The target is a bacterial protein annotated as a Holliday junction DNA helicase RuvB-like protein. The site is a largely helical surface with adjoining loops, formed by one stretch near the N-terminus and another much later in the chain.

Target sequence: MTAQLAFDLPARASLRREDFFASPANAMALATLEAGGWPLDKLLLIGPPGSGKTHLAHIWAARAGATLLEAAALGQTDVDARATGPVVLEDAATVAGDARAETALFHLHNRLAERRLPFLMTAATPPRDWGIRLPDLLSRMQGTALTRIEPPDDALLSAVLVKQFSDRQIAVPPALIPWLVARMGRSLAEARNLVADLDALALARGVPISRTLAAEVLDSA

The starting binder is a helical minibinder of 63 residues: MPSEEELKKKAFELLPEDAKITYKRIKRAGNTGMLELFLKIQRPAFKAFDVDSYEIMVRLMSA

Co-folded model of the target and the binder:
Amino acid sequence: MTAQLAFDLPARASLRREDFFASPANAMALATLEAGGWPLDKLLLIGPPGSGKTHLAHIWAARAGATLLEAAALGQTDVDARATGPVVLEDAATVAGDARAETALFHLHNRLAERRLPFLMTAATPPRDWGIRLPDLLSRMQGTALTRIEPPDDALLSAVLVKQFSDRQIAVPPALIPWLVARMGRSLAEARNLVADLDALALARGVPISRTLAAEVLDSA
Amino acid sequence: MPSEEELKKKAFELLPEDAKITYKRIKRAGNTGMLELFLKIQRPAFKAFDVDSYEIMVRLMSA
């Protein structure tokens, strides 16, 4: 019995379904993951750091029963033993320039393809930008269908800021939210870090979080 | 025509799961302005509502 990516599968501790906000920035990627049946059974999910690509990949892995692999460790992994079901390879670009990791990825790819098993990879950039040295691996990666998560839009950044302040039980003026969004980077991680930095500074100074305090945090690079 | 309670219940059910948690926390804190902002942030979840129903929903959910 196969459910759609309706986010009803059990979540992993820090990357649970209930912590994921759907938005226009991730809608196409969500639809592509949900549809399945990817060209040649492989898909590359591309998004900048902080876009939520790892969160989406973990949600898909939980639904598909996939093994999660880190590319940084791939050269030390028995890929034949791991190619027995669907696979997620996170941060795939990190194999580039490491001959053992590149060879391991090439073999993993071939074994999954032979067995018609789904292969989801994540990266920040397309394969031509990774610096792959093994020509056969580059060819295979360039033949992989891509789906993209866009940088977070204003609505998504706003929702995460509101959630972060709410989770910490911190009252802030509602007008602070769009003020911060207009002045911060387009990263979910930066949104979380900004709230943490504001909380810490407010505590250290014994004052409530305000636009004035937020301006100090943003100015102190 | 749906009652105010039916509209409110339907609207809450449309929120993403994590948005439900955040909504409840803001509501418990009594922060009406933040509730209005948060519901407007979640507008794509309510695109099936016509404009009049959406505006009524925001008032009811923020009260």

At the start, binder helix 1 sets D18 against target E18 and F21, T22 against K163, and R25 against S166, with a salt bridge to D167. Binder helix 2 lays M34, L37, F38 and I41 along a mostly nonpolar target surface running from A155 to I177. Each mutant is built on the running best and compared with it. All structures and binding effects described here come from computation, and none is an experimental measurement.

## Mutant 1: T22S, R25L, Q42R

With T22S, R25L and Q42R together, predicted binding is weaker, and the mutant cannot be placed reliably on the target. Leucine cannot form binder R25's salt bridge to target D167, serine offers target K163 less surface than threonine, and arginine adds bulk and charge where binder Q42 only grazed target A159. Any of these could be responsible, and the starting design stays.

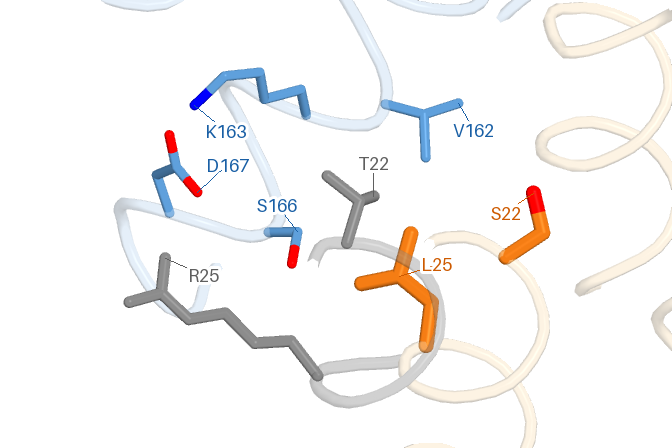
R25L and T22S, overlaid on the earlier pose near target V162, K163, S166 and D167, with old side chains gray, new ones orange and target residues blue. Dashes in these pictures mark polar contacts in a single prediction; the text follows the consensus of the predictions, so the two can differ.

## Mutant 2: A19L

A19L underperforms in silico. Binder A19, in helix 1, makes only glancing contact with target F21, and with leucine there the binding mode becomes uncertain. The gap beside the aromatic ring may be too tight for a larger side chain. Alanine stays.

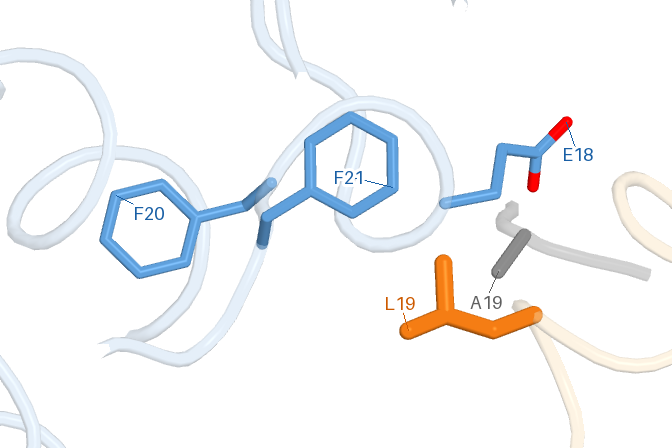
A19L beside target E18, F20 and F21.

## Mutant 3: L39K

Computed binding goes up with L39K. Neither side chain at this helix 2 position touches the target consistently. The binder shifts, however: its M1 gains a backbone hydrogen bond with target G37 and contacts with W38 and P39, while its I41 leaves target A159. The benefit appears indirect, and the local contacts do not explain it. This mutant becomes the running best.

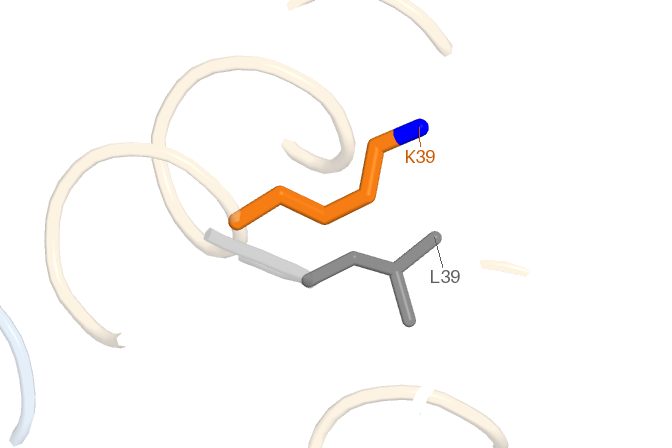
L39K, with no target residue near enough to draw.

## Mutant 4: I56E

I56E is strongly favored by the calculation. Position 56, in binder helix 3, has no lasting target contact before or after. Elsewhere, binder R25 settles against target S166 and binder I41 returns to target A159. Exchanging a hydrophobic side chain for a charged one may help the binder's own fold or its overall electrostatics, though that is conjecture. E56 is carried forward.

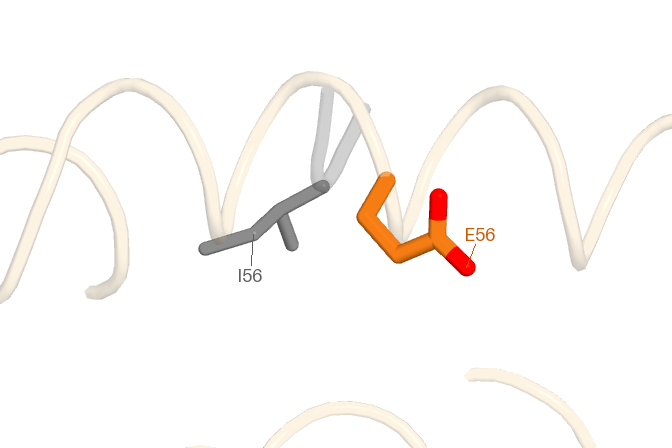
I56E, with no target residue within drawing range.

## Mutant 5: K8A

K8A leaves predicted binding essentially unchanged. Binder K8, in helix 1, rests against target M28, which alanine only brushes. That contact seems to contribute little, and the running best keeps lysine.

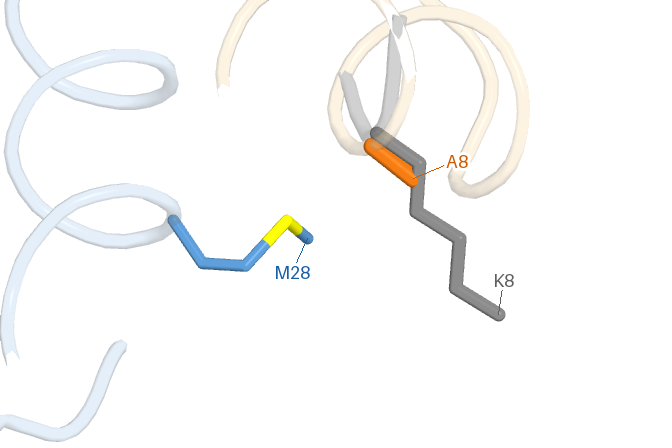
K8A next to target M28.

## Mutant 6: L37W

Computed binding drops sharply with L37W. Binder L37, in helix 2, fits against target P174 and I177, and the tryptophan mutant finds no dependable placement. A large, rigid ring probably cannot sit where the leucine does, even though both are hydrophobic. The mutation is dropped.

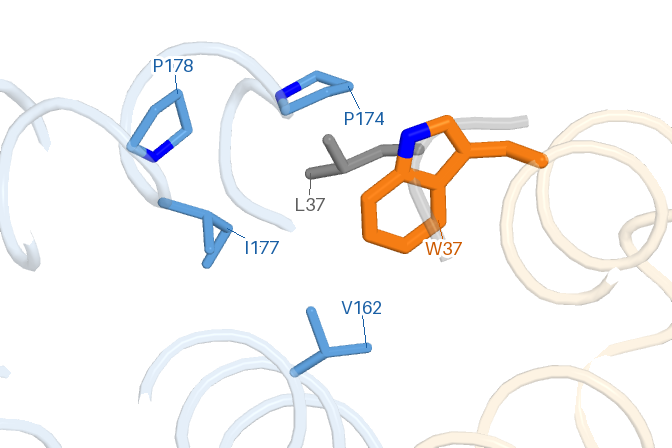
L37W, overlaid on the earlier pose near target V162, P174, I177 and P178.

## Mutant 7: A45I

A45I is heavily disfavored by the calculation. Binder A45, farther along helix 2, lies against target P24, and with isoleucine the model loses confidence in the complex. A branched side chain may hold the helix too far from this target loop. Alanine is retained.

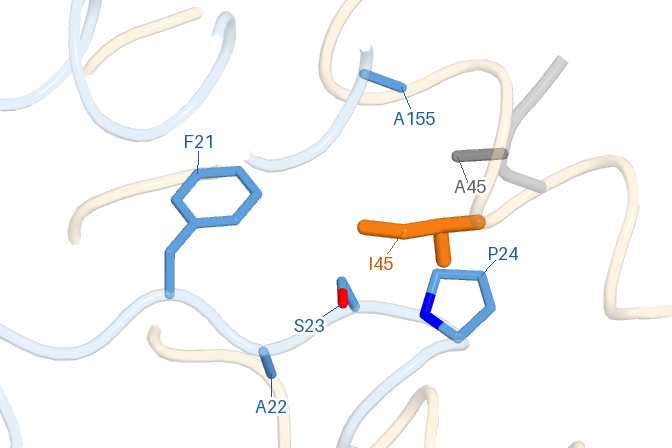
A45I, overlaid on the earlier pose near target F21, A22, S23, P24 and A155.

## Mutant 8: I26R

Predicted binding is much weaker with I26R. Binder I26, in helix 1, makes a hydrophobic contact with target V162, and the arginine mutant has no well-defined binding mode. A long, charged side chain is likely a poor partner for a valine that binder M34 and F38 also cover. I26 remains.

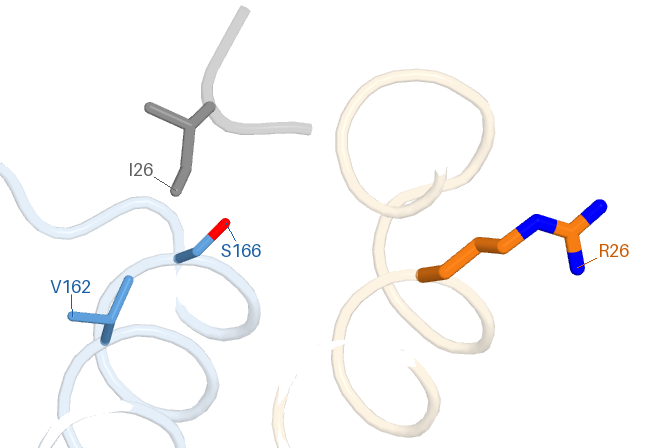
I26R, overlaid on the earlier pose near target V162 and S166.

## Mutant 9: F38I

F38I underperforms badly in silico. From helix 2, binder F38 reaches target F21, A159 and V162, linking the two stretches of the site. Isoleucine is shorter and lacks the flat ring, so it probably cannot span them, and no trustworthy complex emerges. The running best keeps phenylalanine.

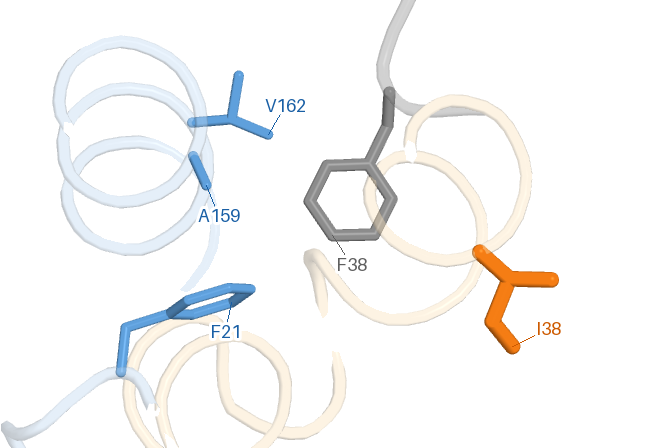
F38I, overlaid on the earlier pose near target F21, A159 and V162.

## Mutant 10: L37P

The calculation strongly disfavors L37P. Binder L37 covers target P174 and I177, whereas the proline mutant cannot be docked with any certainty. Proline has less reach and lacks the backbone NH needed for helical hydrogen bonding, so it may also distort helix 2. Together with L37W, this suggests that the position needs both the right size and a regular helix. Leucine stays.

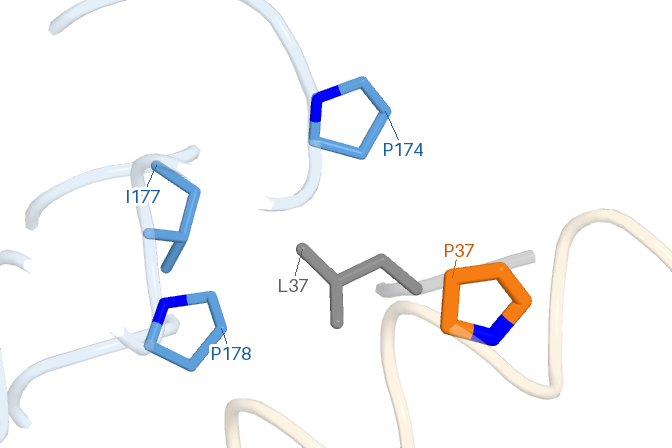
L37P, overlaid on the earlier pose near target P174, I177 and P178.

## Mutant 11: M34V

With M34V, computed binding goes down steeply. The flexible side chain of binder M34 extends from helix 2 to target V162, P174 and I177, and with valine the binder's position is unresolved. Valine is probably too short to fill that space, and its branching near the backbone suits a helix less well. It is not adopted.

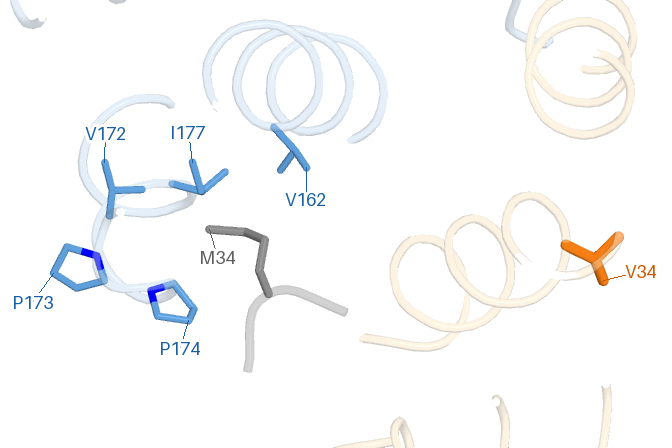
M34V, overlaid on the earlier pose near target V162, V172, P173, P174 and I177.

## Mutant 12: L14Y

L14Y outperforms the running best in silico by a wide margin. Binder L14, in helix 1, touches target L30 and A31. Tyrosine keeps both, extends to A22 and E34, and forms a hydrogen bond with E34. A ring with a polar tip plausibly suits this nonpolar patch with an acidic rim. Binder L15 loses target P24 and binder T22 loses target K163, but the gain appears to outweigh both. Y14 joins the running best.

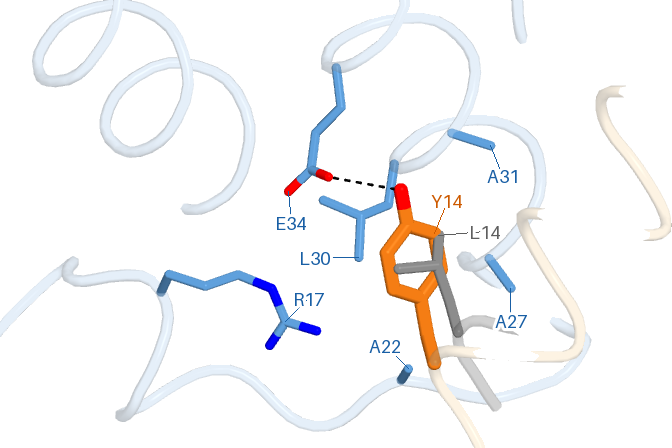
L14Y among target R17, A22, A27, L30, A31 and E34.

## Mutant 13: L7R, L15V, A45S

The combination of L7R, L15V and A45S makes no appreciable difference to computed binding. At binder position 7, in helix 1, arginine keeps target M28 and trades A31 for a contact and hydrogen bond with T32. Binder V15 still meets target A22 and S23, and binder S45, small like alanine, still meets P24.

Elsewhere, binder M1 picks up a backbone hydrogen bond with target G37, and binder T22 regains target K163. The mutations may each be neutral or may offset one another, so added hydrogen bonds do not guarantee a predicted gain. None is kept.

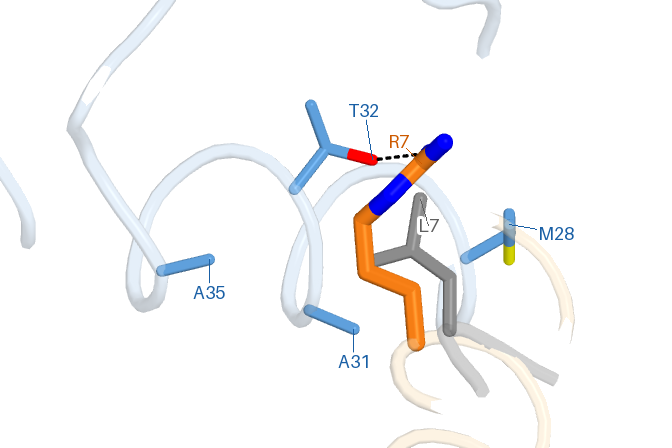
L7R near target M28, A31, T32 and A35.

## Mutant 14: K8R

Predicted binding holds about level with K8R. Binder K8 now only skims target M28, and arginine makes fuller contact. As with K8A, changing how much of M28 this position covers seems to matter little. The running best is unchanged.

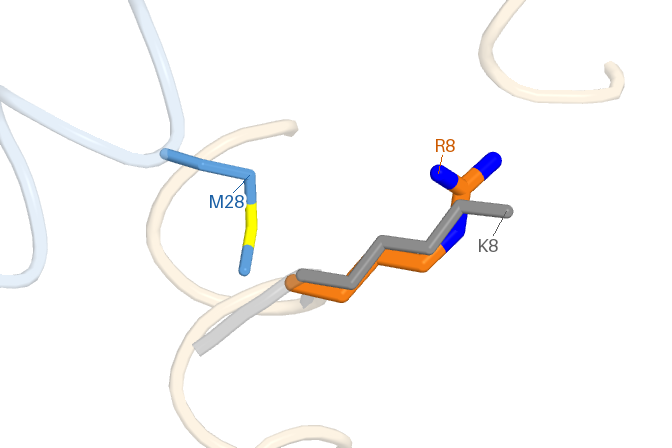
K8R alongside target M28.

## Mutant 15: K8R, P16L, R25K

Predicted binding is stronger with K8R, P16L and R25K, all in binder helix 1. R8 again lies more fully against target M28. Position 16 stays clear of the target, although removing a proline may make the helix more regular. K25 preserves the salt bridge to target D167 but gives up S166. Binder L15 recovers target P24, while binder Y14 loses its hydrogen bond to target E34, suggesting that bond is dispensable.

Since K8R alone is neutral, the gain probably involves P16L, R25K or the combination, but these cannot be separated. All three are carried forward.

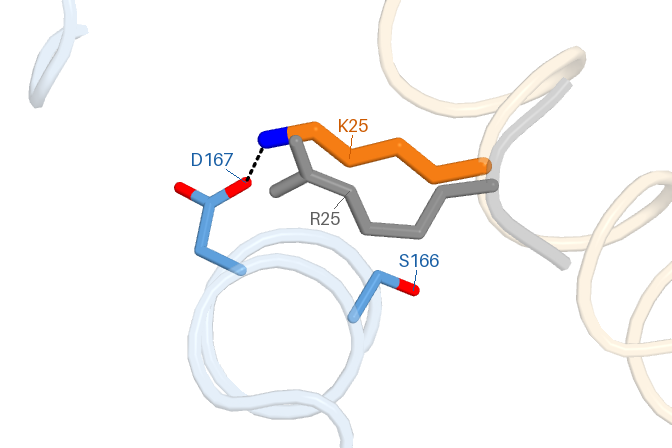
R25K facing target S166 and D167.

## Mutant 16: G33R

G33R is neither favored nor disfavored by the calculation. Binder G33, in helix 2, is just within reach of target P174, and arginine rests against it. There seems to be room here, but little reward for filling it. Glycine stays.

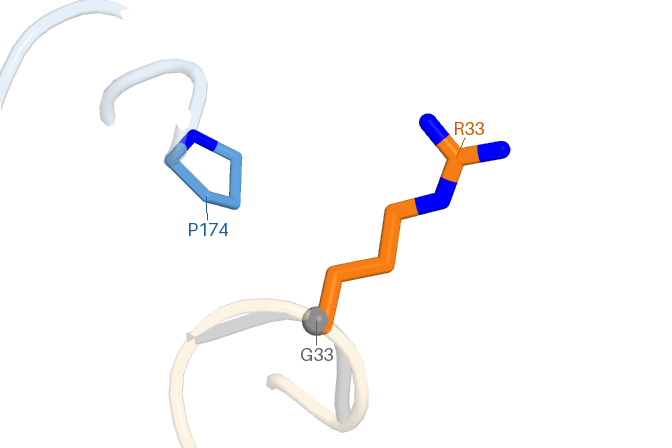
G33R beside target P174.

## Mutant 17: E17D, I26G, A45I

Computed binding falls a long way with E17D, I26G and A45I. Shortening binder E17 removes a faint contact with target R17. Glycine at binder position 26 abandons target V162 and only grazes S166, while binder I45 still touches target P24.

Binder M34 and L37 both lose target P174, and binder I41 loses target A159. New contacts, from binder T22, A29 and N31 to target K163, Q169 and the backbone of I170 respectively, apparently do not compensate. A45I is already costly alone, and I26G removes hydrophobic contact, so both may contribute. The running best is retained.

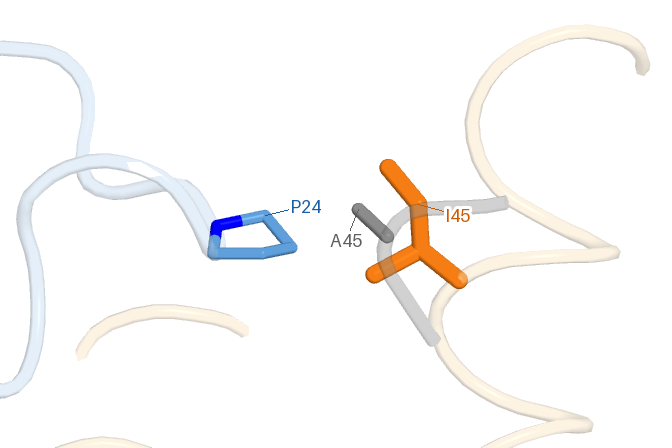
A45I against target P24.

## The resulting design

Mutant 15 is the best overall, carrying K8R, L14Y, P16L, R25K, L39K and I56E. Its predicted binding is much stronger than that of the starting design, and its interface is modelled with confidence.

Final sequence: MPSEEELRKKAFEYLLEDAKITYKKIKRAGNTGMLELFKKIQRPAFKAFDVDSYEEMVRLMSA

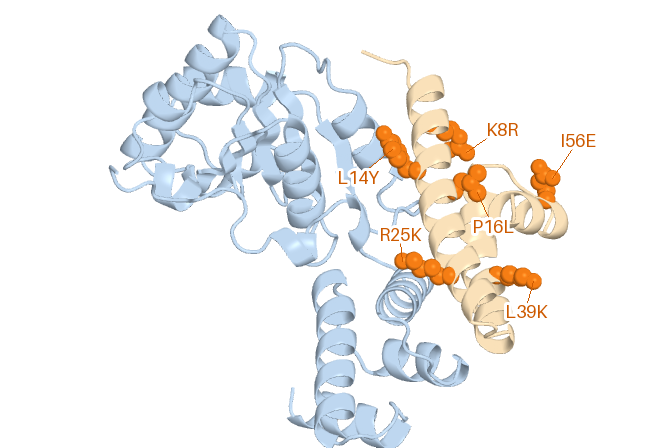
The whole final complex, with the target pale blue, the binder pale orange and side chains that differ from the start as orange spheres.

## What this target wants from a binder

The predictions favor a closely fitted hydrophobic core around target V162, P174 and I177. On the binder, that means a long, flexible M34, a medium-sized L37, an aliphatic I26 and an aromatic F38 that also reaches target F21. Binder I41 extends this surface across target A155, S158 and A159.

Around the core, they favor tyrosine at binder position 14, over target L30, A31 and E34, and small side chains at 19 and 45. The best design also keeps a positive residue at 25 opposite target D167, and pairs binder D18 with target R17, though neither salt bridge is tested in isolation. Binder positions 8 and 33 appear tolerant, and away from the interface, lysine at 39 and glutamate at 56 are preferred to the original hydrophobic residues.

The changes to avoid, according to the calculations, are shortening M34 or F38, replacing I26 with arginine or probably glycine, putting tryptophan or proline at 37, and crowding positions 19 and 45 with bulky hydrophobic side chains.